# A minibinder for ribosomal protein bL17, mutation by mutation

We start with a helical minibinder of 65 residues, resting against a helical patch on its target, the large ribosomal subunit protein bL17 from Campylobacterales.

The starting design: QSRKERTEEIAKELVEKFTPKEVVAIAKELGASKSLRKFLLDANPTEEEYEFFIWLMVDLILAEQ

The target: MRHKHGYRKLGRTSSHRKALLKNLAIALIEHNKIETGIYKAKELRSYIEKLTTAARVGDFNAHRHVFAYLQNKEATHKLVTEIAPKYAQRNGGYTRIQRTTFRRGDASTLATIEFV

Predicted starting complex, target first:
């Protein structure tokens, strides 16, 4: 018998985090460079570089794989056909994170992440 | 009319006017890959996946022209 309370709590947390990463990834693909918190940028880097590696293959299965994560046809198409092909001779390192500023009076740090 | 706009228009028409089996028959005549055709029939795609793969099929076919 499932423990409903524990699964609901964990599932909602995981779903919210996945939706955040998905939206950040779509924005990065659309704008090539975005600004967000440093820890979000690091998490997004892992996410987007895995997708970019899959997207470099450029076939139907690559489109299917990327679309399953992004659920966005324009972002999927752009990543697979425009962005990822630039990195055909590279294994990783498709993005760069640069710290931009500290907010006054708190510990959070903003950073940019961009395709290089 | 750009290829992107043509792709959207044709894909919307295929999704709206034809059953999945009819779309697969059209896709076969247009040269779509066997794996795409099998996916459309066998993989039980979500509505969003179906719409995307029709859109992608049309885009790939138009790119050959």
């Amino acid at each position: 018998m499932r423990h409903k309370h524990g699964y609901r709590k964990l599932g909602r947390t995981s779903s919210h985090r996945k939706a955040l990463l998905k939206n950040l990834a779509i924005a990065l693909i659309e704008h090539n460079k975005i600004e967000t918190g440093i820890y979000k940028a690091k998490e997004l880097r892992s996410y987007i570089e895995k997708l970019t590696t899959a997207a470099r293959v450029g076939d139907f299965n690559a489109h299917r794989h990327v679309f399953a994560y992004l659920q966005n046809k324009e972002a999927t198409h752009k990543l697979v056909t425009e962005i990822a092909p630039k990195y055909a001779q590279r294994n990783g390192g498709y993005t760069r994170i640069q710290r931009t500023t500290f907010r006054r009076g708190d510990a959070s740090t903003l950073a940019t992440i961009e395709f290089v | 009319q750009s290829r992107k706009e043509r792709t959207e228009e044709i894909a919307k028409e295929l999704v709206e006017k034809f059953t999945p089996k009819e779309v697969v028959a059209i896709a076969k005549e247009l040269g779509a890959s066997k794996s795409l055709r099998k996916f459309l029939l066998d993989a039980n795609p979500t509505e969003e996946e179906y719409e995307f793969f029709i859109w992608l099929m049309v885009d790939l076919i138009l790119a050959e022209q």

Every structure and every verdict on binding here is computed, and none is measured.

The binder's fourth helix supplies most of the interface, laying Glu49, Phe52, Phe53, Trp55 and Leu56 across a target surface made of Phe60, His63, Arg64, Phe67, Lys73, Thr76 and His77. From binder helix 3, Leu36 and Phe39 lean on target Phe60, while Glu8 in helix 1 forms a salt bridge with target Lys73. Each variant is built on the best design so far, the incumbent, and compared with it.

## E8M/F53Y

Methionine replaces Glu8, the partner of target Lys73, and tyrosine replaces Phe53, which lies against target Phe60 and Arg64. The pair is predicted to diminish binding, so we keep the starting design. No reliable complex emerges; the lost salt bridge or the added hydroxyl could be responsible.

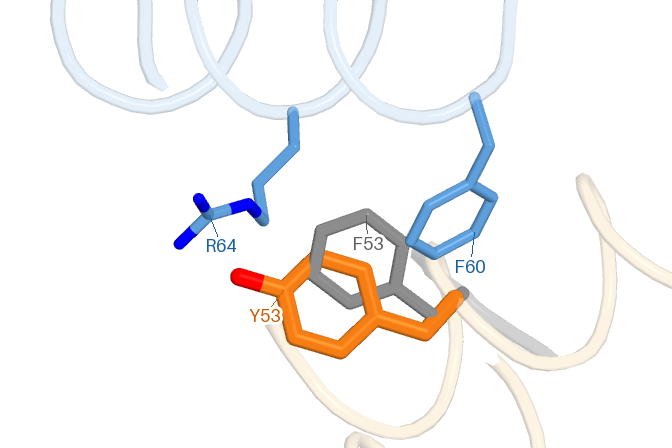
F53Y is shown with the old side chain in gray, the new one in orange, and target Phe60 and Arg64 in blue. These views use one predicted model apiece and draw its polar contacts as dashes; only those that persist from model to model count as bonds in the text.

## A27G/E48A

Ala27 in helix 2 has no lasting target contact, and Glu48 in helix 4 only grazes target Phe67. With both shortened, the design is more likely to bind, by the model, and becomes the incumbent. Ala48 now rests on Phe67, binder Phe53 reaches target His63, and binder Lys4 pairs with target Glu74. A methyl group plausibly suits the aromatic ring better than a carboxylate, though Gly27 may also contribute.

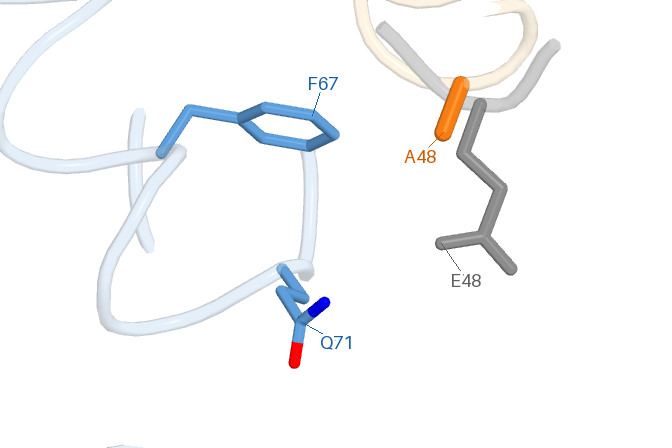
E48A appears beside target Phe67 and Gln71.

## P45I/F52Y

Pro45 sits in a binder loop without steady target contact, whereas Phe52 nestles among target His63, Phe67, Lys73 and Thr76. These mutations are predicted to boost binding, and both carry forward. Tyr52 keeps those neighbors and adds a hydrogen bond to His63, Ile45 brushes target Arg64, and binder Lys4 loses its salt bridge. The hydrogen bond is an attractive explanation, but we cannot separate it from the loop change.

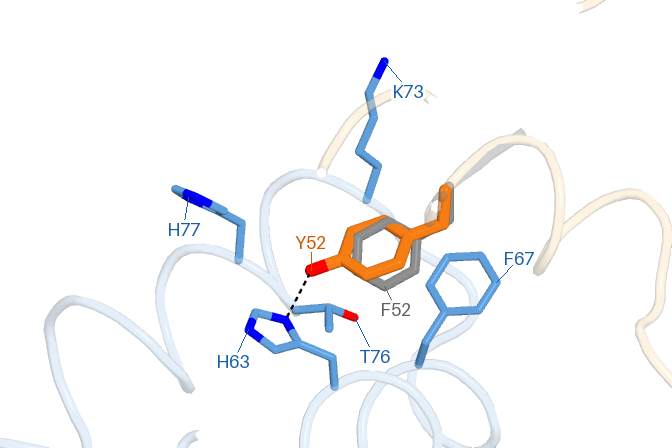
F52Y is seen among target His63, Phe67, Lys73, Thr76 and His77.

## A11S/E47Q

Neither Ala11 in helix 1 nor Glu47 in helix 4 holds a contact with the target. By the model, the variant is far less likely to bind, and we discard it. The new serine and glutamine make no steady contact either, so the interface does not explain the loss.

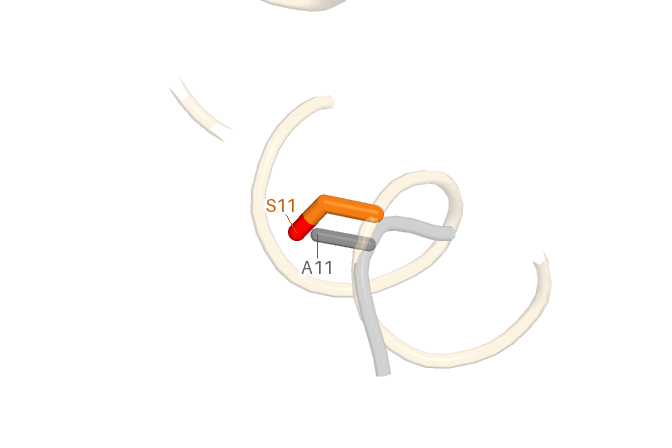
A11S is shown with no target residue near enough to draw.

## D42P/N44D

In the binder loop, Asp42 forms a salt bridge with target Arg64, which Asn44 just skims. Predicted binding diminishes sharply with these mutations, and the incumbent stays. Pro42 lies against target Phe60 and Arg64, and Asp44 takes over the salt bridge. Those contacts look reasonable, so the cost may lie elsewhere, perhaps in proline constraining the loop.

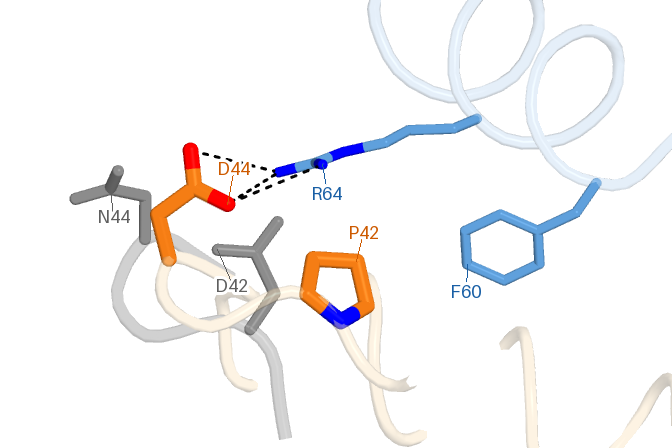
D42P/N44D is drawn with target Phe60 and Arg64.

## E8K/L36H

Binder Glu8 pairs with target Lys73 while sitting near the like charge of target Glu74, and binder Leu36 touches target Phe60. The model finds this variant much less likely to bind and cannot place it with confidence. Lysine may repel Lys73, and histidine may be too polar to stand in for leucine.

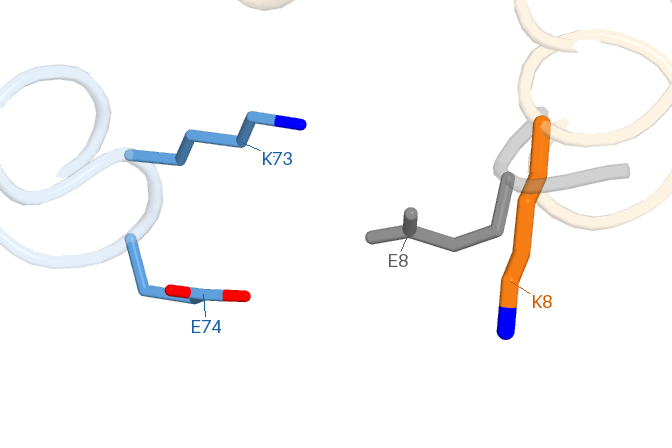
E8K appears with target Lys73 and Glu74.

## Y52W/W55N

Here we change binder Tyr52, hydrogen-bonded to target His63, and binder Trp55, which covers target Lys73 and His77. Together the mutations are predicted to diminish binding greatly, and the docking becomes uncertain. Tryptophan may crowd the tyrosine's site, while asparagine offers little of the broad surface it replaces.

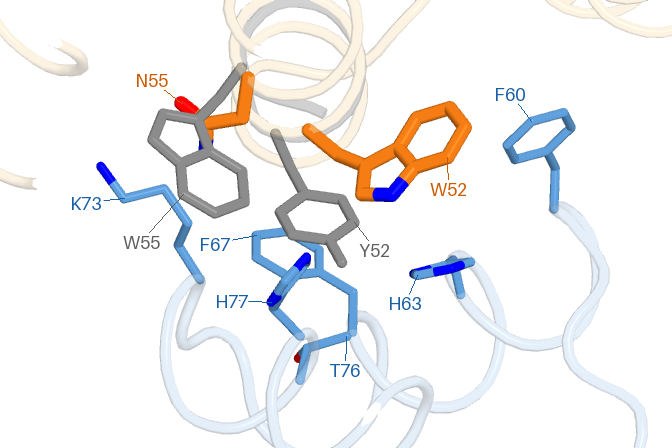
Y52W/W55N is laid onto the incumbent's pose beside target Phe60, His63, Phe67, Lys73, Thr76 and His77.

## D42W/Y52Q

Tryptophan replaces Asp42, the loop's partner for target Arg64, and glutamine replaces Tyr52, whose ring meets target His63 and Phe67. Binding becomes far less likely, by the model, with no dependable arrangement to inspect. Glutamine can form hydrogen bonds but lacks a ring, so lost packing and a lost charge pair are both suspects.

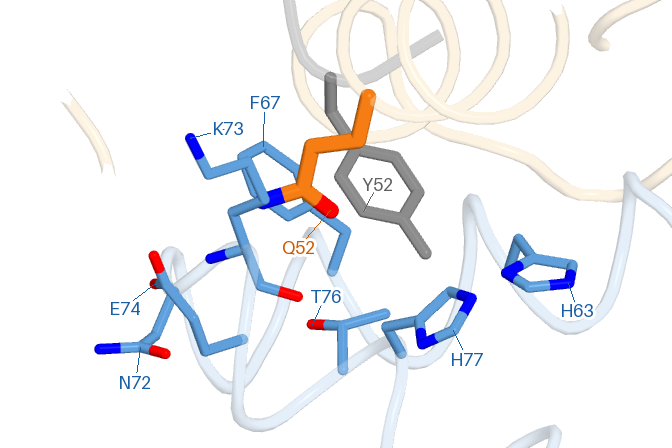
Y52Q is overlaid on the incumbent's pose with target His63, Phe67, Asn72, Lys73, Glu74, Thr76 and His77.

## E49M/W55Q

In the incumbent, Glu49 lies along target Arg64 and Phe67 and forms a salt bridge with the arginine; Trp55 meets target Lys73 and His77. Replacing them is predicted to diminish binding steeply. The complex is poorly defined, possibly because methionine cannot pair with a charge and glutamine cannot cover what an indole does.

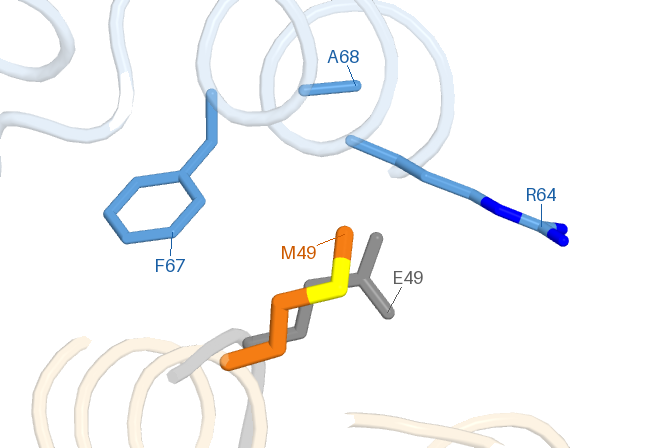
E49M is shown near target Arg64, Phe67 and Ala68.

## L36K/E49Q

This variant puts a charge in place of Leu36, next to target Phe60, and neutralizes Glu49, next to target Arg64. It is much less likely to bind, by the model, and finds no convincing position. Glutamine keeps roughly the shape of glutamate, so charge may matter there, but lysine beside Phe60 could equally explain the result.

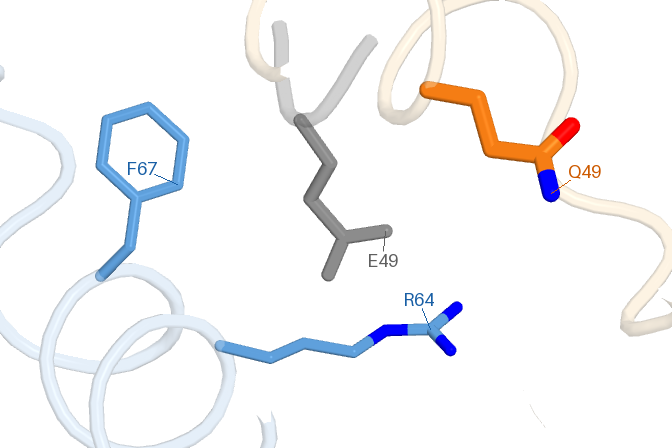
E49Q is set onto the incumbent's pose with target Arg64 and Phe67.

## L36F/F39K

Both mutations fall in helix 3, where Leu36 contacts target Phe60 and Phe39 spans target Phe60, Asn61 and Arg64. The prediction is greatly diminished binding, without a trustworthy pose. Lysine would bring positive charge toward Arg64, and the larger residue at binder position 36 might fit badly.

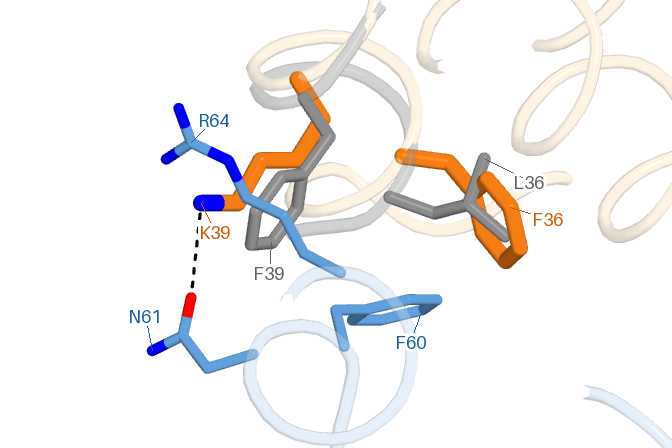
L36F/F39K appears with target Phe60, Asn61 and Arg64.

## E47S/F53Y

Binder Glu47 has no regular target partner, while Phe53 sits against target Phe60, His63 and Arg64. The model rates the variant far less likely to bind and leaves its placement unresolved. F53Y has now appeared in two losing variants, suggesting that a hydroxyl is unwelcome here, although each time it has a companion mutation.

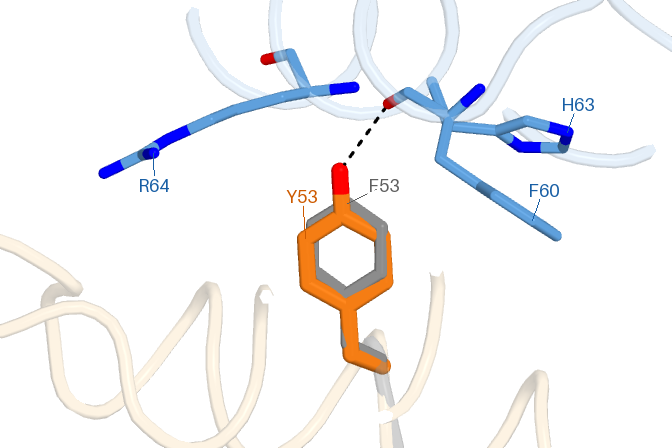
F53Y is drawn among target Phe60, His63 and Arg64.

## L36F/F39E

We return to binder Leu36 and Phe39, both on target Phe60, this time with an acid at position 39. The combination is predicted to diminish binding strongly. Both new residues touch Phe60, and Glu39 gains a salt bridge with target Arg64, but binder Phe53 loses target His63. A new charge pair apparently cannot make up for the altered packing. Since L36F accompanies both replacements of Phe39, the blame stays unassigned.

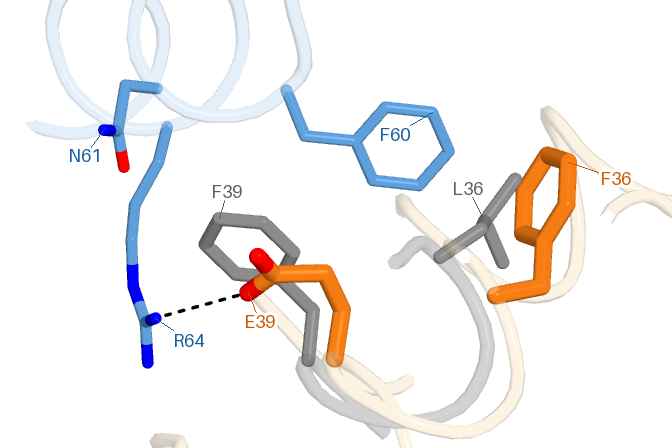
L36F/F39E is seen beside target Phe60, Asn61 and Arg64.

## S35D/D59A

Ser35 in helix 3 touches target Phe60, and Asp59 in helix 4 hydrogen-bonds to target His77. Mutating them leaves the design far less likely to bind, by the model. Asp35 still meets Phe60, but Ala59 has no steady contact. The cost probably comes from the missing hydrogen bond, a charge against a nonpolar ring, or both.

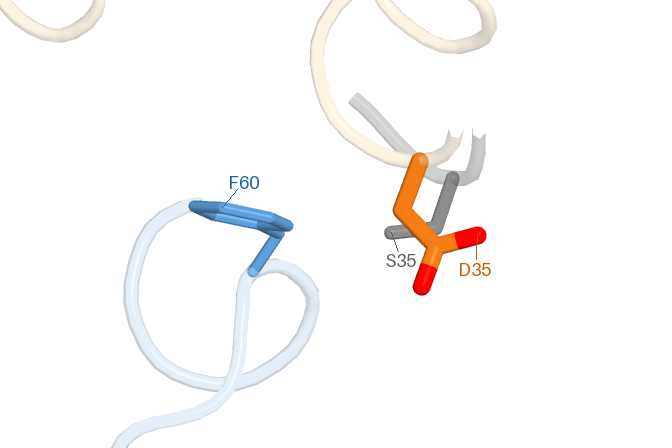
S35D is shown with target Phe60.

## I54V/E64A

Ile54 and Glu64 both belong to binder helix 4, and neither steadily engages the target. Trimming them is predicted to boost binding, and this variant becomes the incumbent. Val54 and Ala64 form no lasting target contacts either, so the contacts leave this gain unexplained.

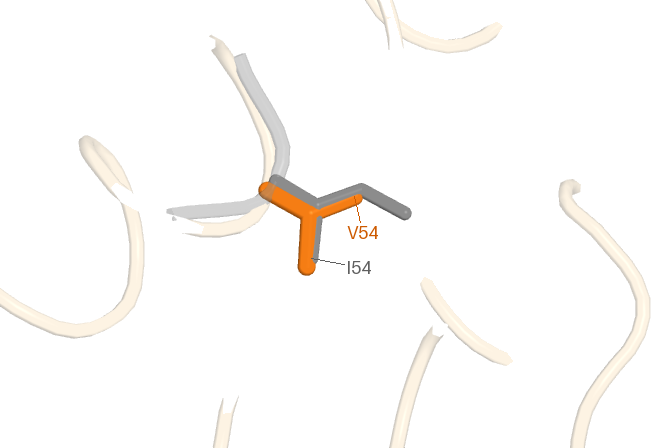
I54V appears with no target residue within drawing range.

## Y52R/L56A

Arginine replaces Tyr52, which lies between target His63, Phe67, Lys73 and Thr76, and alanine replaces Leu56, which rests on target Phe60 and His63. Modelled binding diminishes drastically, and no clear docking remains. Arginine may be repelled by Lys73, while alanine would probably leave a hollow.

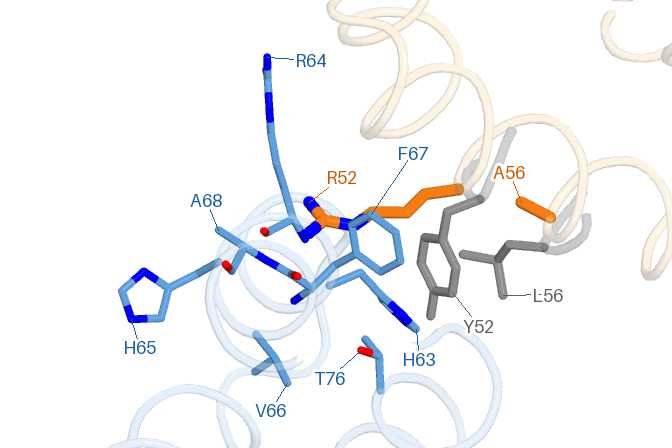
Y52R/L56A is placed on the incumbent's pose with target His63, Arg64, His65, Val66, Phe67, Ala68 and Thr76.

## N44F/Y52P

Loop residue Asn44 makes only glancing contact with target Arg64, whereas binder Tyr52 both packs against and hydrogen-bonds to target His63. By the model, this variant is much less likely to bind, and its pose is unreliable. Proline removes the ring and tends to break helices, which makes it the likelier culprit, though Phe44 is not cleared.

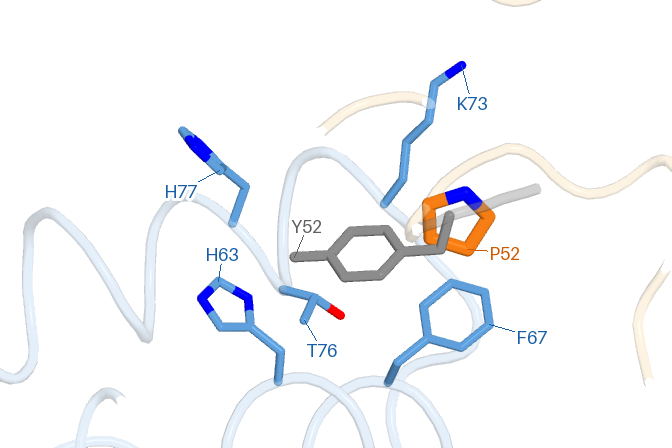
Y52P is superimposed on the incumbent's pose near target His63, Phe67, Lys73, Thr76 and His77.

## I45D/Y52T

Binder Ile45, lightly touching target Arg64, becomes aspartate, and Tyr52, in its niche by target His63 and Phe67, becomes threonine. The pair is predicted to diminish binding severely, with no settled complex. Threonine keeps a hydroxyl but is presumably too short to reach the tyrosine's partners; the new loop charge may also matter.

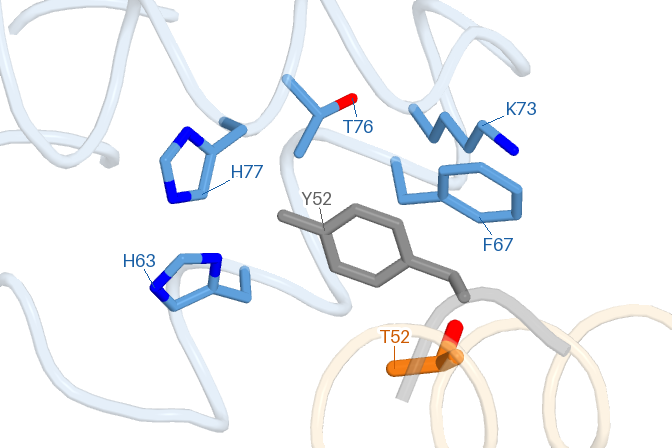
Y52T is mapped onto the incumbent's pose with target His63, Phe67, Lys73, Thr76 and His77.

## E49K/L56Q

These mutations reverse the charge of Glu49, which pairs with target Arg64, and put a polar group in place of Leu56, against target Phe60 and His63. The variant is far less likely to bind, by the model, so the incumbent holds. Without a credible pose, we can only infer repulsion from Arg64 and a poorer match to Phe60.

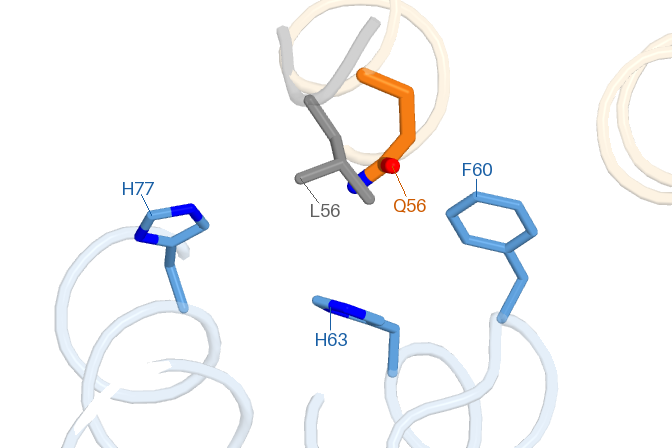
L56Q is laid onto the incumbent's pose beside target Phe60, His63 and His77.

## The resulting design and what the target wants

The best design carries A27G/P45I/E48A/F52Y/I54V/E64A. By the model, it is far more likely to bind than the start, and its interface is predicted with confidence.

Its sequence: QSRKERTEEIAKELVEKFTPKEVVAIGKELGASKSLRKFLLDANITEAEYEYFVWLMVDLILAAQ

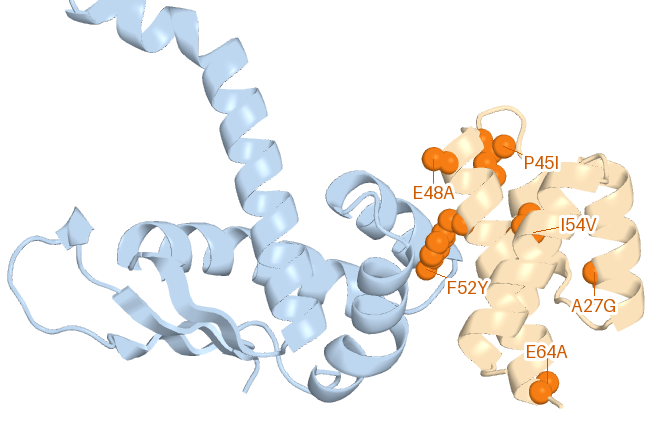
The whole complex shows the target in pale blue and the binder in pale orange, with side chains that differ from the start as orange spheres.

The predictions favor a nonpolar cradle for target Phe60, built from binder Leu36, Phe39, Phe53, Leu56 and Leu60, with a small, uncharged Ser35 alongside. On helix 4, they favor alanine at 48 against target Phe67, tryptophan at 55 over target Lys73 and His77, and tyrosine at 52, which combines ring packing with a hydrogen bond to target His63. Around that core they favor binder acids: Asp42 and Glu49 for target Arg64, Glu8 for target Lys73, and Asp59 for target His77.

They disfavor variants that put charged or polar groups into the cradle, replace Tyr52 or Trp55, or remove those acids, even when a new salt bridge appears. Because the mutations come in pairs, each preference for a single position is an inference. Positions away from the interface deserve care too, since changes there move predicted binding in both directions.